# Tuning a minibinder against an Acinetobacter DUF551 protein

The target was a DUF551 domain-containing protein from Acinetobacter, and the sequence used may represent just one domain. Its binding site consisted of a stretch of β-strand surface, the surrounding loops and a glutamate on a helix.

Target sequence: MTDLNKEREEFESDLADHLIERDSNGFYLNDEIQNYWEKHLLKVQIKVLKAELEKAKAQAVPEWISVEDCLPDEGDLVLGISKTKLAKFNVYQVVALDEFEECEINYWMPLPTVPSESGAEG

Starting minibinder, 69 residues: EEEIVRRYFRYISSYGFEREGLDIELFYEKAREAFGPEIARNMLRNFREGGVSAERFRKTIRRVLERYQ

The two are predicted to dock like this:
Amino acid sequence: MTDLNKEREEFESDLADHLIERDSNGFYLNDEIQNYWEKHLLKVQIKVLKAELEKAKAQAVPEWISVEDCLPDEGDLVLGISKTKLAKFNVYQVVALDEFEECEINYWMPLPTVPSESGAEG
Amino acid sequence: EEEIVRRYFRYISSYGFEREGLDIELFYEKAREAFGPEIARNMLRNFREGGVSAERFRKTIRRVLERYQ
């Protein structure tokens, strides 16, 4: 979670008051300070994107399972990938085992559980 | 990225899924939450690019909405 107010306070904490003056649009009047702020924001965005990437890797590391190795239980819904006939891009579908052949599913993973709070914190 | 998703919503809205009671925007929200933004966006793209039929896409939408209510 990026808290721009905290990031701005931290960025400004070591600067003299006349260097942190901003215009009515929110841009620092000092061009060098504005450039440093933009660089700081990029660094923060990189950290956020890295954290999101690690979260996605942890969620995706549920191991796409090859249909050649293992099949889900009958009746269970899973997230399936078809890769063989649409070489241009992966096709994602929520499918059951009896639909794997029709949908040409190559890999699958169990549907993840989502914390019960979808929208609890808003 | 959200602009791309809005374009997908406009395209998908023309196919009448919501007349069948399928809320596409809610579907995307739930899919993003469950599978991550990349997979959720690709599910919309899969339909737009012709990689999945309307019938199959409808099933995925319904299943996500029922699973993650």

All structures and binding effects described here were computed, and none was measured.

In the starting model, binder helix 2 lay against target L79, L111, P112 and V114. Helix 3 covered target F89 through Y92, while helix 4 ran past Q93, V94 and E99 and ended near P112. Each variant carried one substitution and was compared with the parent sequence, meaning the best design up to that point.

## 1. N46S

N46S, in binder helix 3, had a neutral predicted effect. The asparagine had hydrogen-bonded to the backbone of target N90 and Y92 while resting against V91. The shorter serine kept the Y92 bond and the V91 contact, suggesting that the N90 bond was dispensable. The parent sequence stayed as it was.

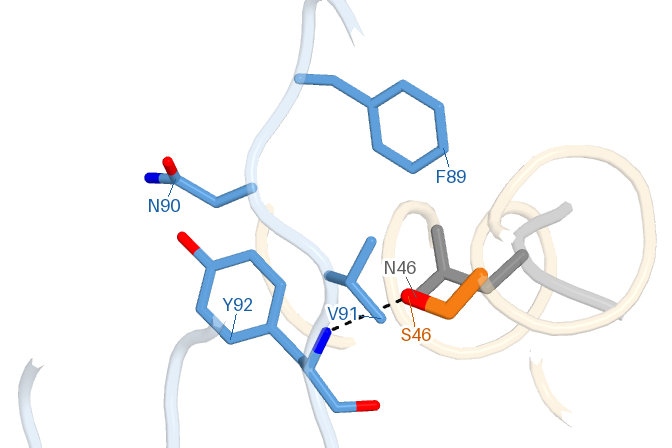
N46S near target N90, V91 and Y92, with the old side chain in gray, the new one in orange and target residues in blue. Here and below, any dashes link polar atoms that lie close in one sampled model; a bond that most other predictions lack is treated as absent in the text.

## 2. R63E

The predicted effect of R63E, in helix 4, was strongly negative. Arginine had lain against target L77 and V94, hydrogen-bonded to the V94 backbone and formed a salt bridge with E99. The variant could not be placed reliably on the target, so its contacts were unknown, but an acid near E99 would plausibly be repelled. R63 was kept.

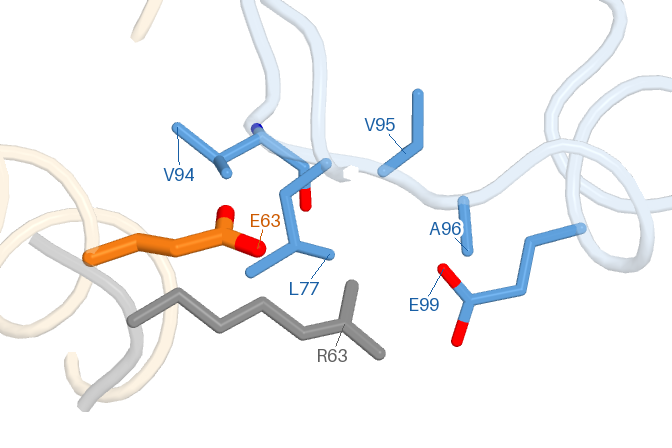
R63E near target L77, V94 and E99, with the variant overlaid on the earlier design's pose.

## 3. E49W

E49W made no appreciable difference to predicted binding. In helix 3, the glutamate had leaned against target F89. Tryptophan can stack with another aromatic ring, but here it only grazed F89, so the extra bulk apparently went unused. The substitution was not adopted.

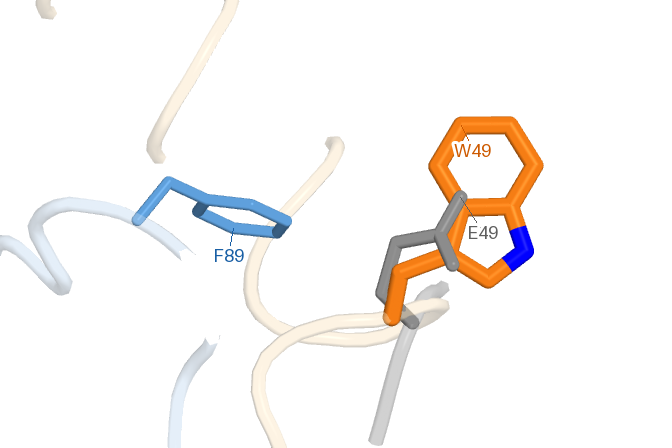
E49W beside target F89, with the old binder overlaid on the new pose.

## 4. F35L

For F35L, in helix 2, the predicted effect was neutral. Phenylalanine had covered a hydrophobic patch made of target L79, L111 and P112. Leucine no longer reached L111 but still met L79 and P112, which seemed to be enough nonpolar contact. The parent sequence retained F35.

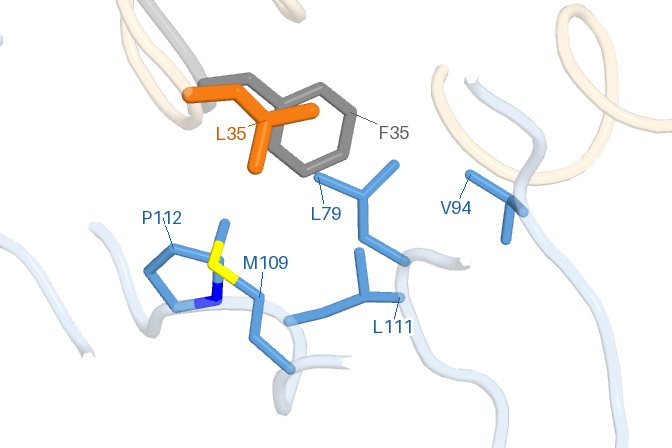
F35L among target L79, L111 and P112.

## 5. E33D

Shortening a helix 2 side chain with E33D left predicted binding essentially unchanged. Glutamate had rested on target V114, whereas aspartate hardly reached it. That contact probably contributed little, and E33 remained.

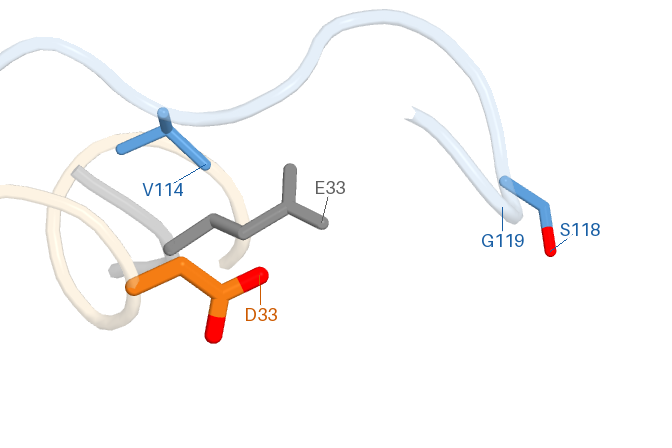
E33D near target V114, S118 and G119.

## 6. M43E

M43E, in helix 3, had a negative predicted effect. Methionine had sat against the ring of target Y92. Glutamate instead contacted Q93 and V94 and hydrogen-bonded to the V94 backbone, and the binder moved.

Binder I39 gained contact with target L111 and P112, and binder N42 bonded to the Y92 backbone. However, binder F35 left target L79, and N46 lost its hold on N90 and V91. A charged group may have suited this spot less well than a flexible, nonpolar one. The variant was dropped.

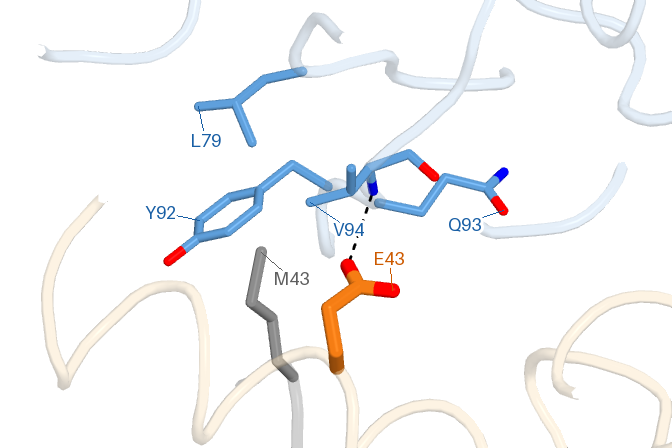
M43E among target L79, Y92, Q93 and V94.

## 7. E1S

With E1S, at the binder's N-terminus, the predicted effect was strongly positive. Neither glutamate nor serine made lasting contact with the target, so the contacts did not explain the gain. Removing a negative charge might have helped against this acidic target, or serine might have capped the first helix, but both ideas were speculative. This variant became the parent sequence.

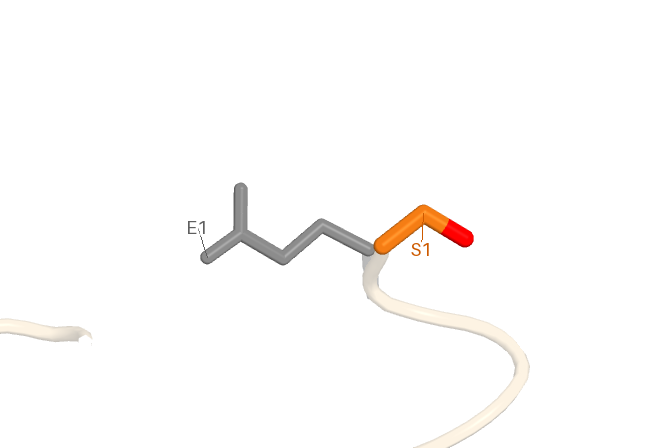
E1S, with no target residue close enough to be drawn.

## 8. F35N

F35N produced a large negative predicted effect. Asparagine touched target L111 and hydrogen-bonded to the P112 backbone, but gave up phenylalanine's contact with L79. Elsewhere, binder M43 came away from target Y92, and binder T60 lost both its packing and its hydrogen bond with V94.

Since leucine had been tolerated, this helix 2 position appeared to need a hydrophobic side chain, though not necessarily a ring. F35 stayed.

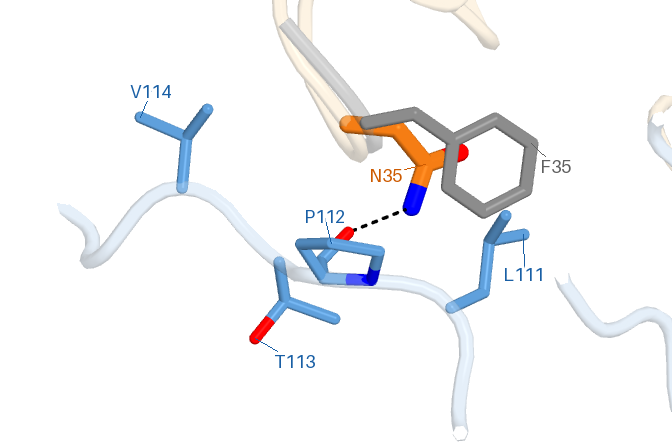
F35N near target L111, P112 and V114, with the old binder overlaid on the new pose.

## 9. R45Q

The predicted effect of R45Q was negligible. In the parent sequence, this helix 3 arginine lay against target F89, while glutamine made no persistent target contact. As with E49W, loosening a contact with F89 seemed to cost little. The substitution was not carried forward.

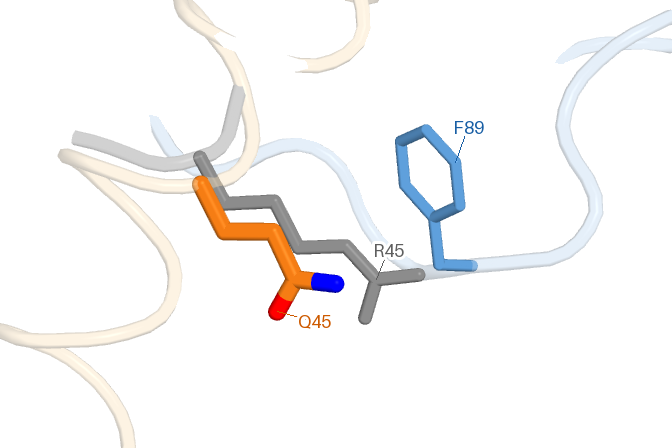
R45Q beside target F89.

## 10. Q69N

Q69N, at the binder's C-terminus, was predicted to be neutral. Neither amide engaged the target consistently, so shortening the side chain had little to disturb. The parent sequence kept Q69.

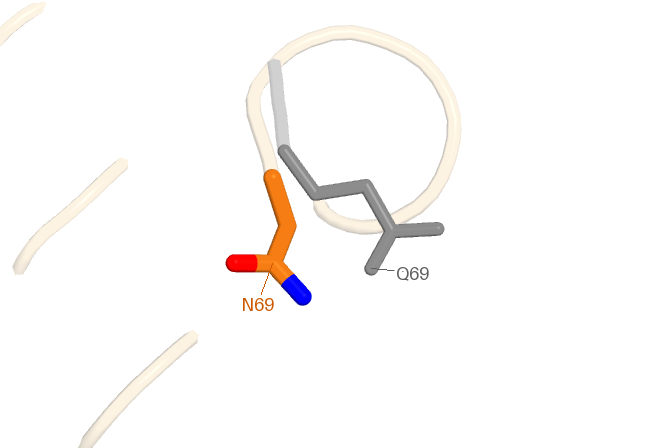
Q69N, with the old binder overlaid on the new pose and no target residue near enough to show.

## 11. G50M

For G50M, in the loop after helix 3, the predicted effect was negative and large. Glycine had just brushed target F89 and V91. Methionine found no stable partner, the binder changed position, and binder N46 lost contact with V91.

Glycine leaves room at close approaches and permits backbone angles that other residues disfavor. Either property could have mattered in this turn, and G50 was retained.

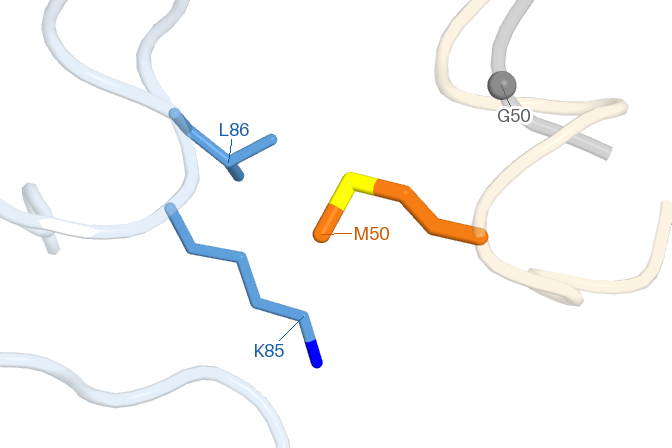
G50M near target K85 and L86, with the old binder overlaid on the new pose.

## 12. T60N

T60N, in helix 4, came out neutral in the predictions. Threonine had nestled against target V94 and hydrogen-bonded to its backbone. Asparagine preserved that bond and leaned on Q93 instead, while binder M43 lost contact with target Y92. Keeping the backbone bond may have been what made the exchange tolerable. T60 remained in place.

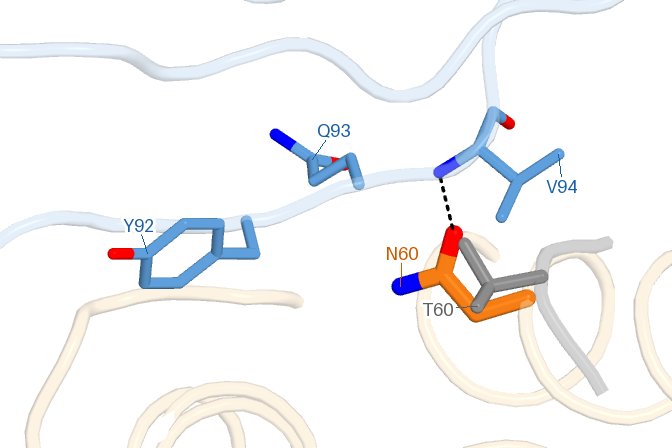
T60N alongside target Y92, Q93 and V94.

## 13. I61V

No real change in predicted binding followed from I61V. Neither residue at this helix 4 position made sustained contact with the target, and the binder apparently accommodated the loss of a methyl group. The parent sequence was unchanged.

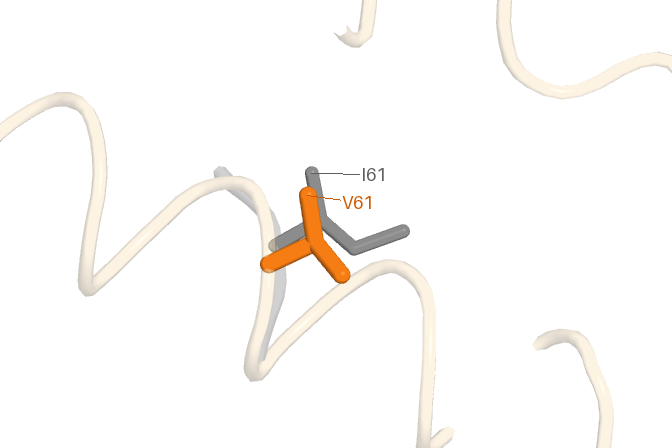
I61V, with no target residue within drawing distance.

## 14. R63E

R63E, this time in the parent sequence carrying S1, had a strongly negative predicted effect. Here the contacts could be read: glutamate still lay against target L77 and V94, but arginine's hydrogen bond to the V94 backbone and its salt bridge with E99 were gone.

Packing alone therefore seemed insufficient. Glutamate cannot ordinarily donate a side-chain hydrogen bond, and its charge matches that of E99. R63 was kept again.

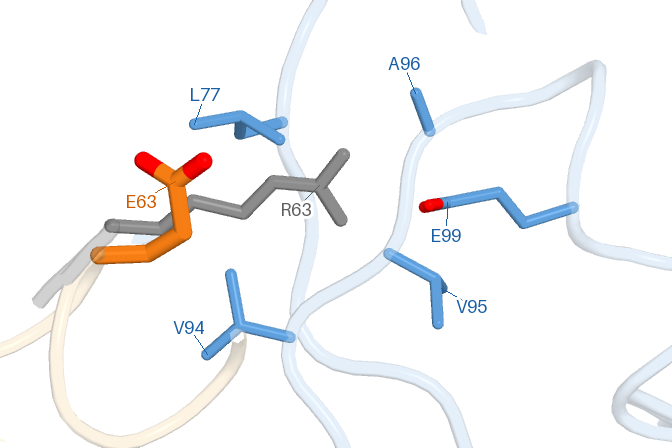
R63E among target L77, V94, A96 and E99.

## 15. M43Q

The predicted effect of M43Q was sharply negative. Like glutamate before it, glutamine abandoned target Y92 to contact V94 and bond to its backbone, and the binder settled differently. Binder F35 traded target L79 for V94, I39 reached P112, and N42 bonded to the Y92 backbone. Binder R45 left target F89, and K59 lost its salt bridge with E99.

Because glutamine is uncharged, polarity was a more likely shared problem than charge alone. Both polar replacements bonded to V94 and displaced the binder. Methionine stayed.

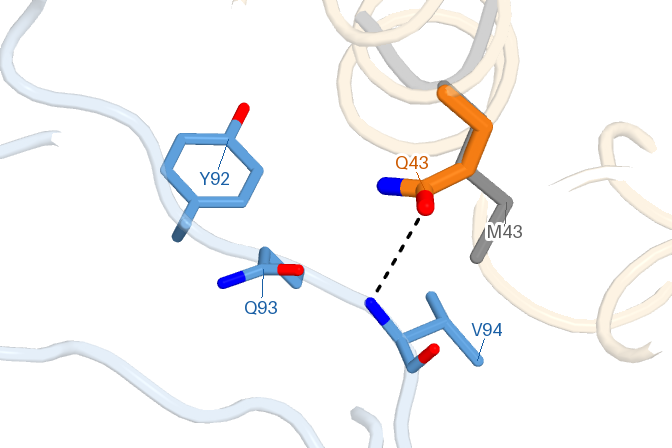
M43Q near target Y92, Q93 and V94, with the old binder overlaid on the new pose.

## 16. R56V

R56V, in helix 4, had a positive predicted effect. Arginine had hydrogen-bonded to target Q93, formed a salt bridge with E99 and touched C103. Valine simply rested against Q93.

The lost interactions did not account for an improvement. One possibility was that binder K59 and R63 already satisfied E99, leaving little benefit to offset the cost of immobilizing another long side chain. This variant became the parent sequence, carrying both S1 and V56.

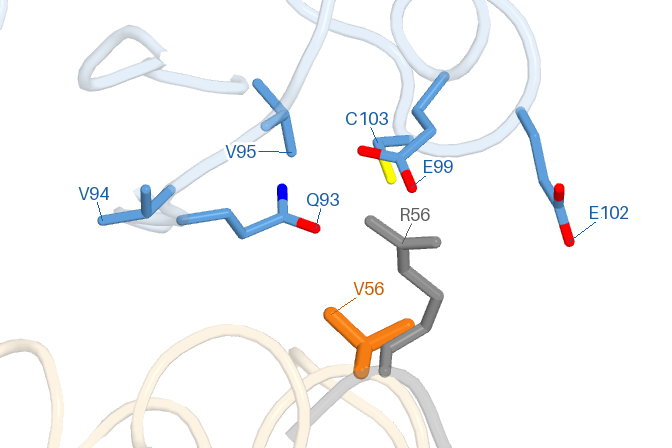
R56V near target Q93, E99 and C103.

## 17. Y68R

Y68R, at the end of helix 4, gave a large negative predicted effect. Tyrosine had lain across target P112 and V114 and hydrogen-bonded to the P112 backbone. Arginine only skimmed V114, the binder moved, and binder V52 lost contact with target Q93.

A flexible, charged side chain was probably a poor replacement for a ring that combined nonpolar packing with a well-placed hydroxyl. Y68 was retained.

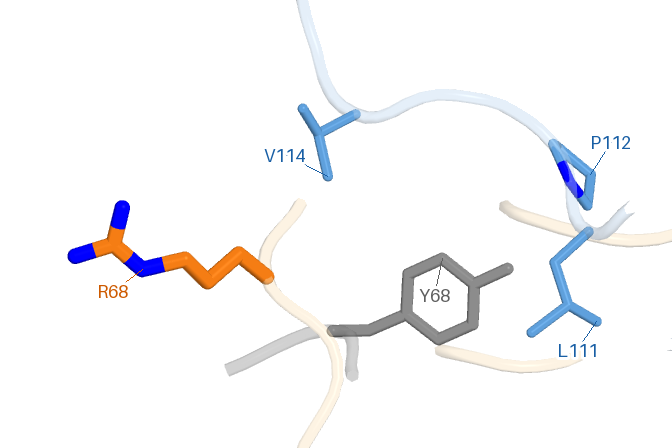
Y68R near target L111, P112 and V114.

## The resulting design

The best design was E1S+R56V, from variant 16. Its predicted binding was far better than that of the starting minibinder, and its interface was modelled with confidence.

Final sequence: SEEIVRRYFRYISSYGFEREGLDIELFYEKAREAFGPEIARNMLRNFREGGVSAEVFRKTIRRVLERYQ

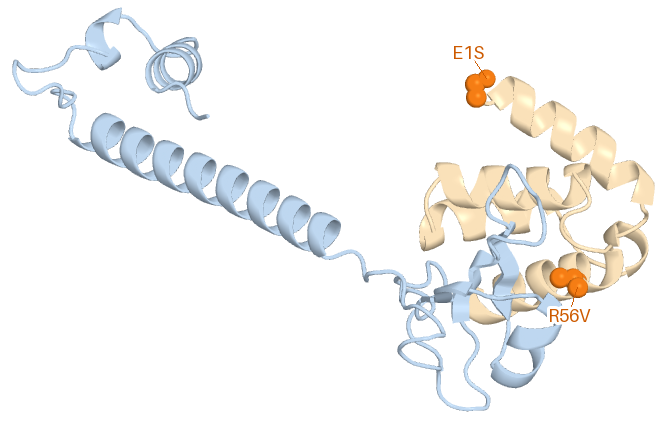
The final complex, with the target in pale blue, the binder in pale orange and the side chains changed from the start as orange spheres.

## What this target wants from a binder

The predictions favored nonpolar side chains over the target's hydrophobic surfaces: phenylalanine or leucine at binder position 35 for target L79 and P112, methionine at 43 beside Y92, and tyrosine at 68 across P112 and V114. They also favored arginine at binder position 63, linking the target's V94 backbone to E99, and glycine at 50 in the loop.

Binder positions 46 and 60 tolerated small polar alternatives that kept hydrogen bonds to the target's Y92 and V94 backbone. Valine was preferred to arginine at binder position 56, and serine to glutamate at position 1, although contacts explained neither gain. Binder positions 33, 45, 49, 61 and 69 were indifferent to the substitutions tried.

The changes to avoid, according to the predictions, were polar residues at binder positions 35 and 43, even when they added a hydrogen bond, along with an acid at 63, a bulky side chain at 50 and arginine in place of the ring at 68.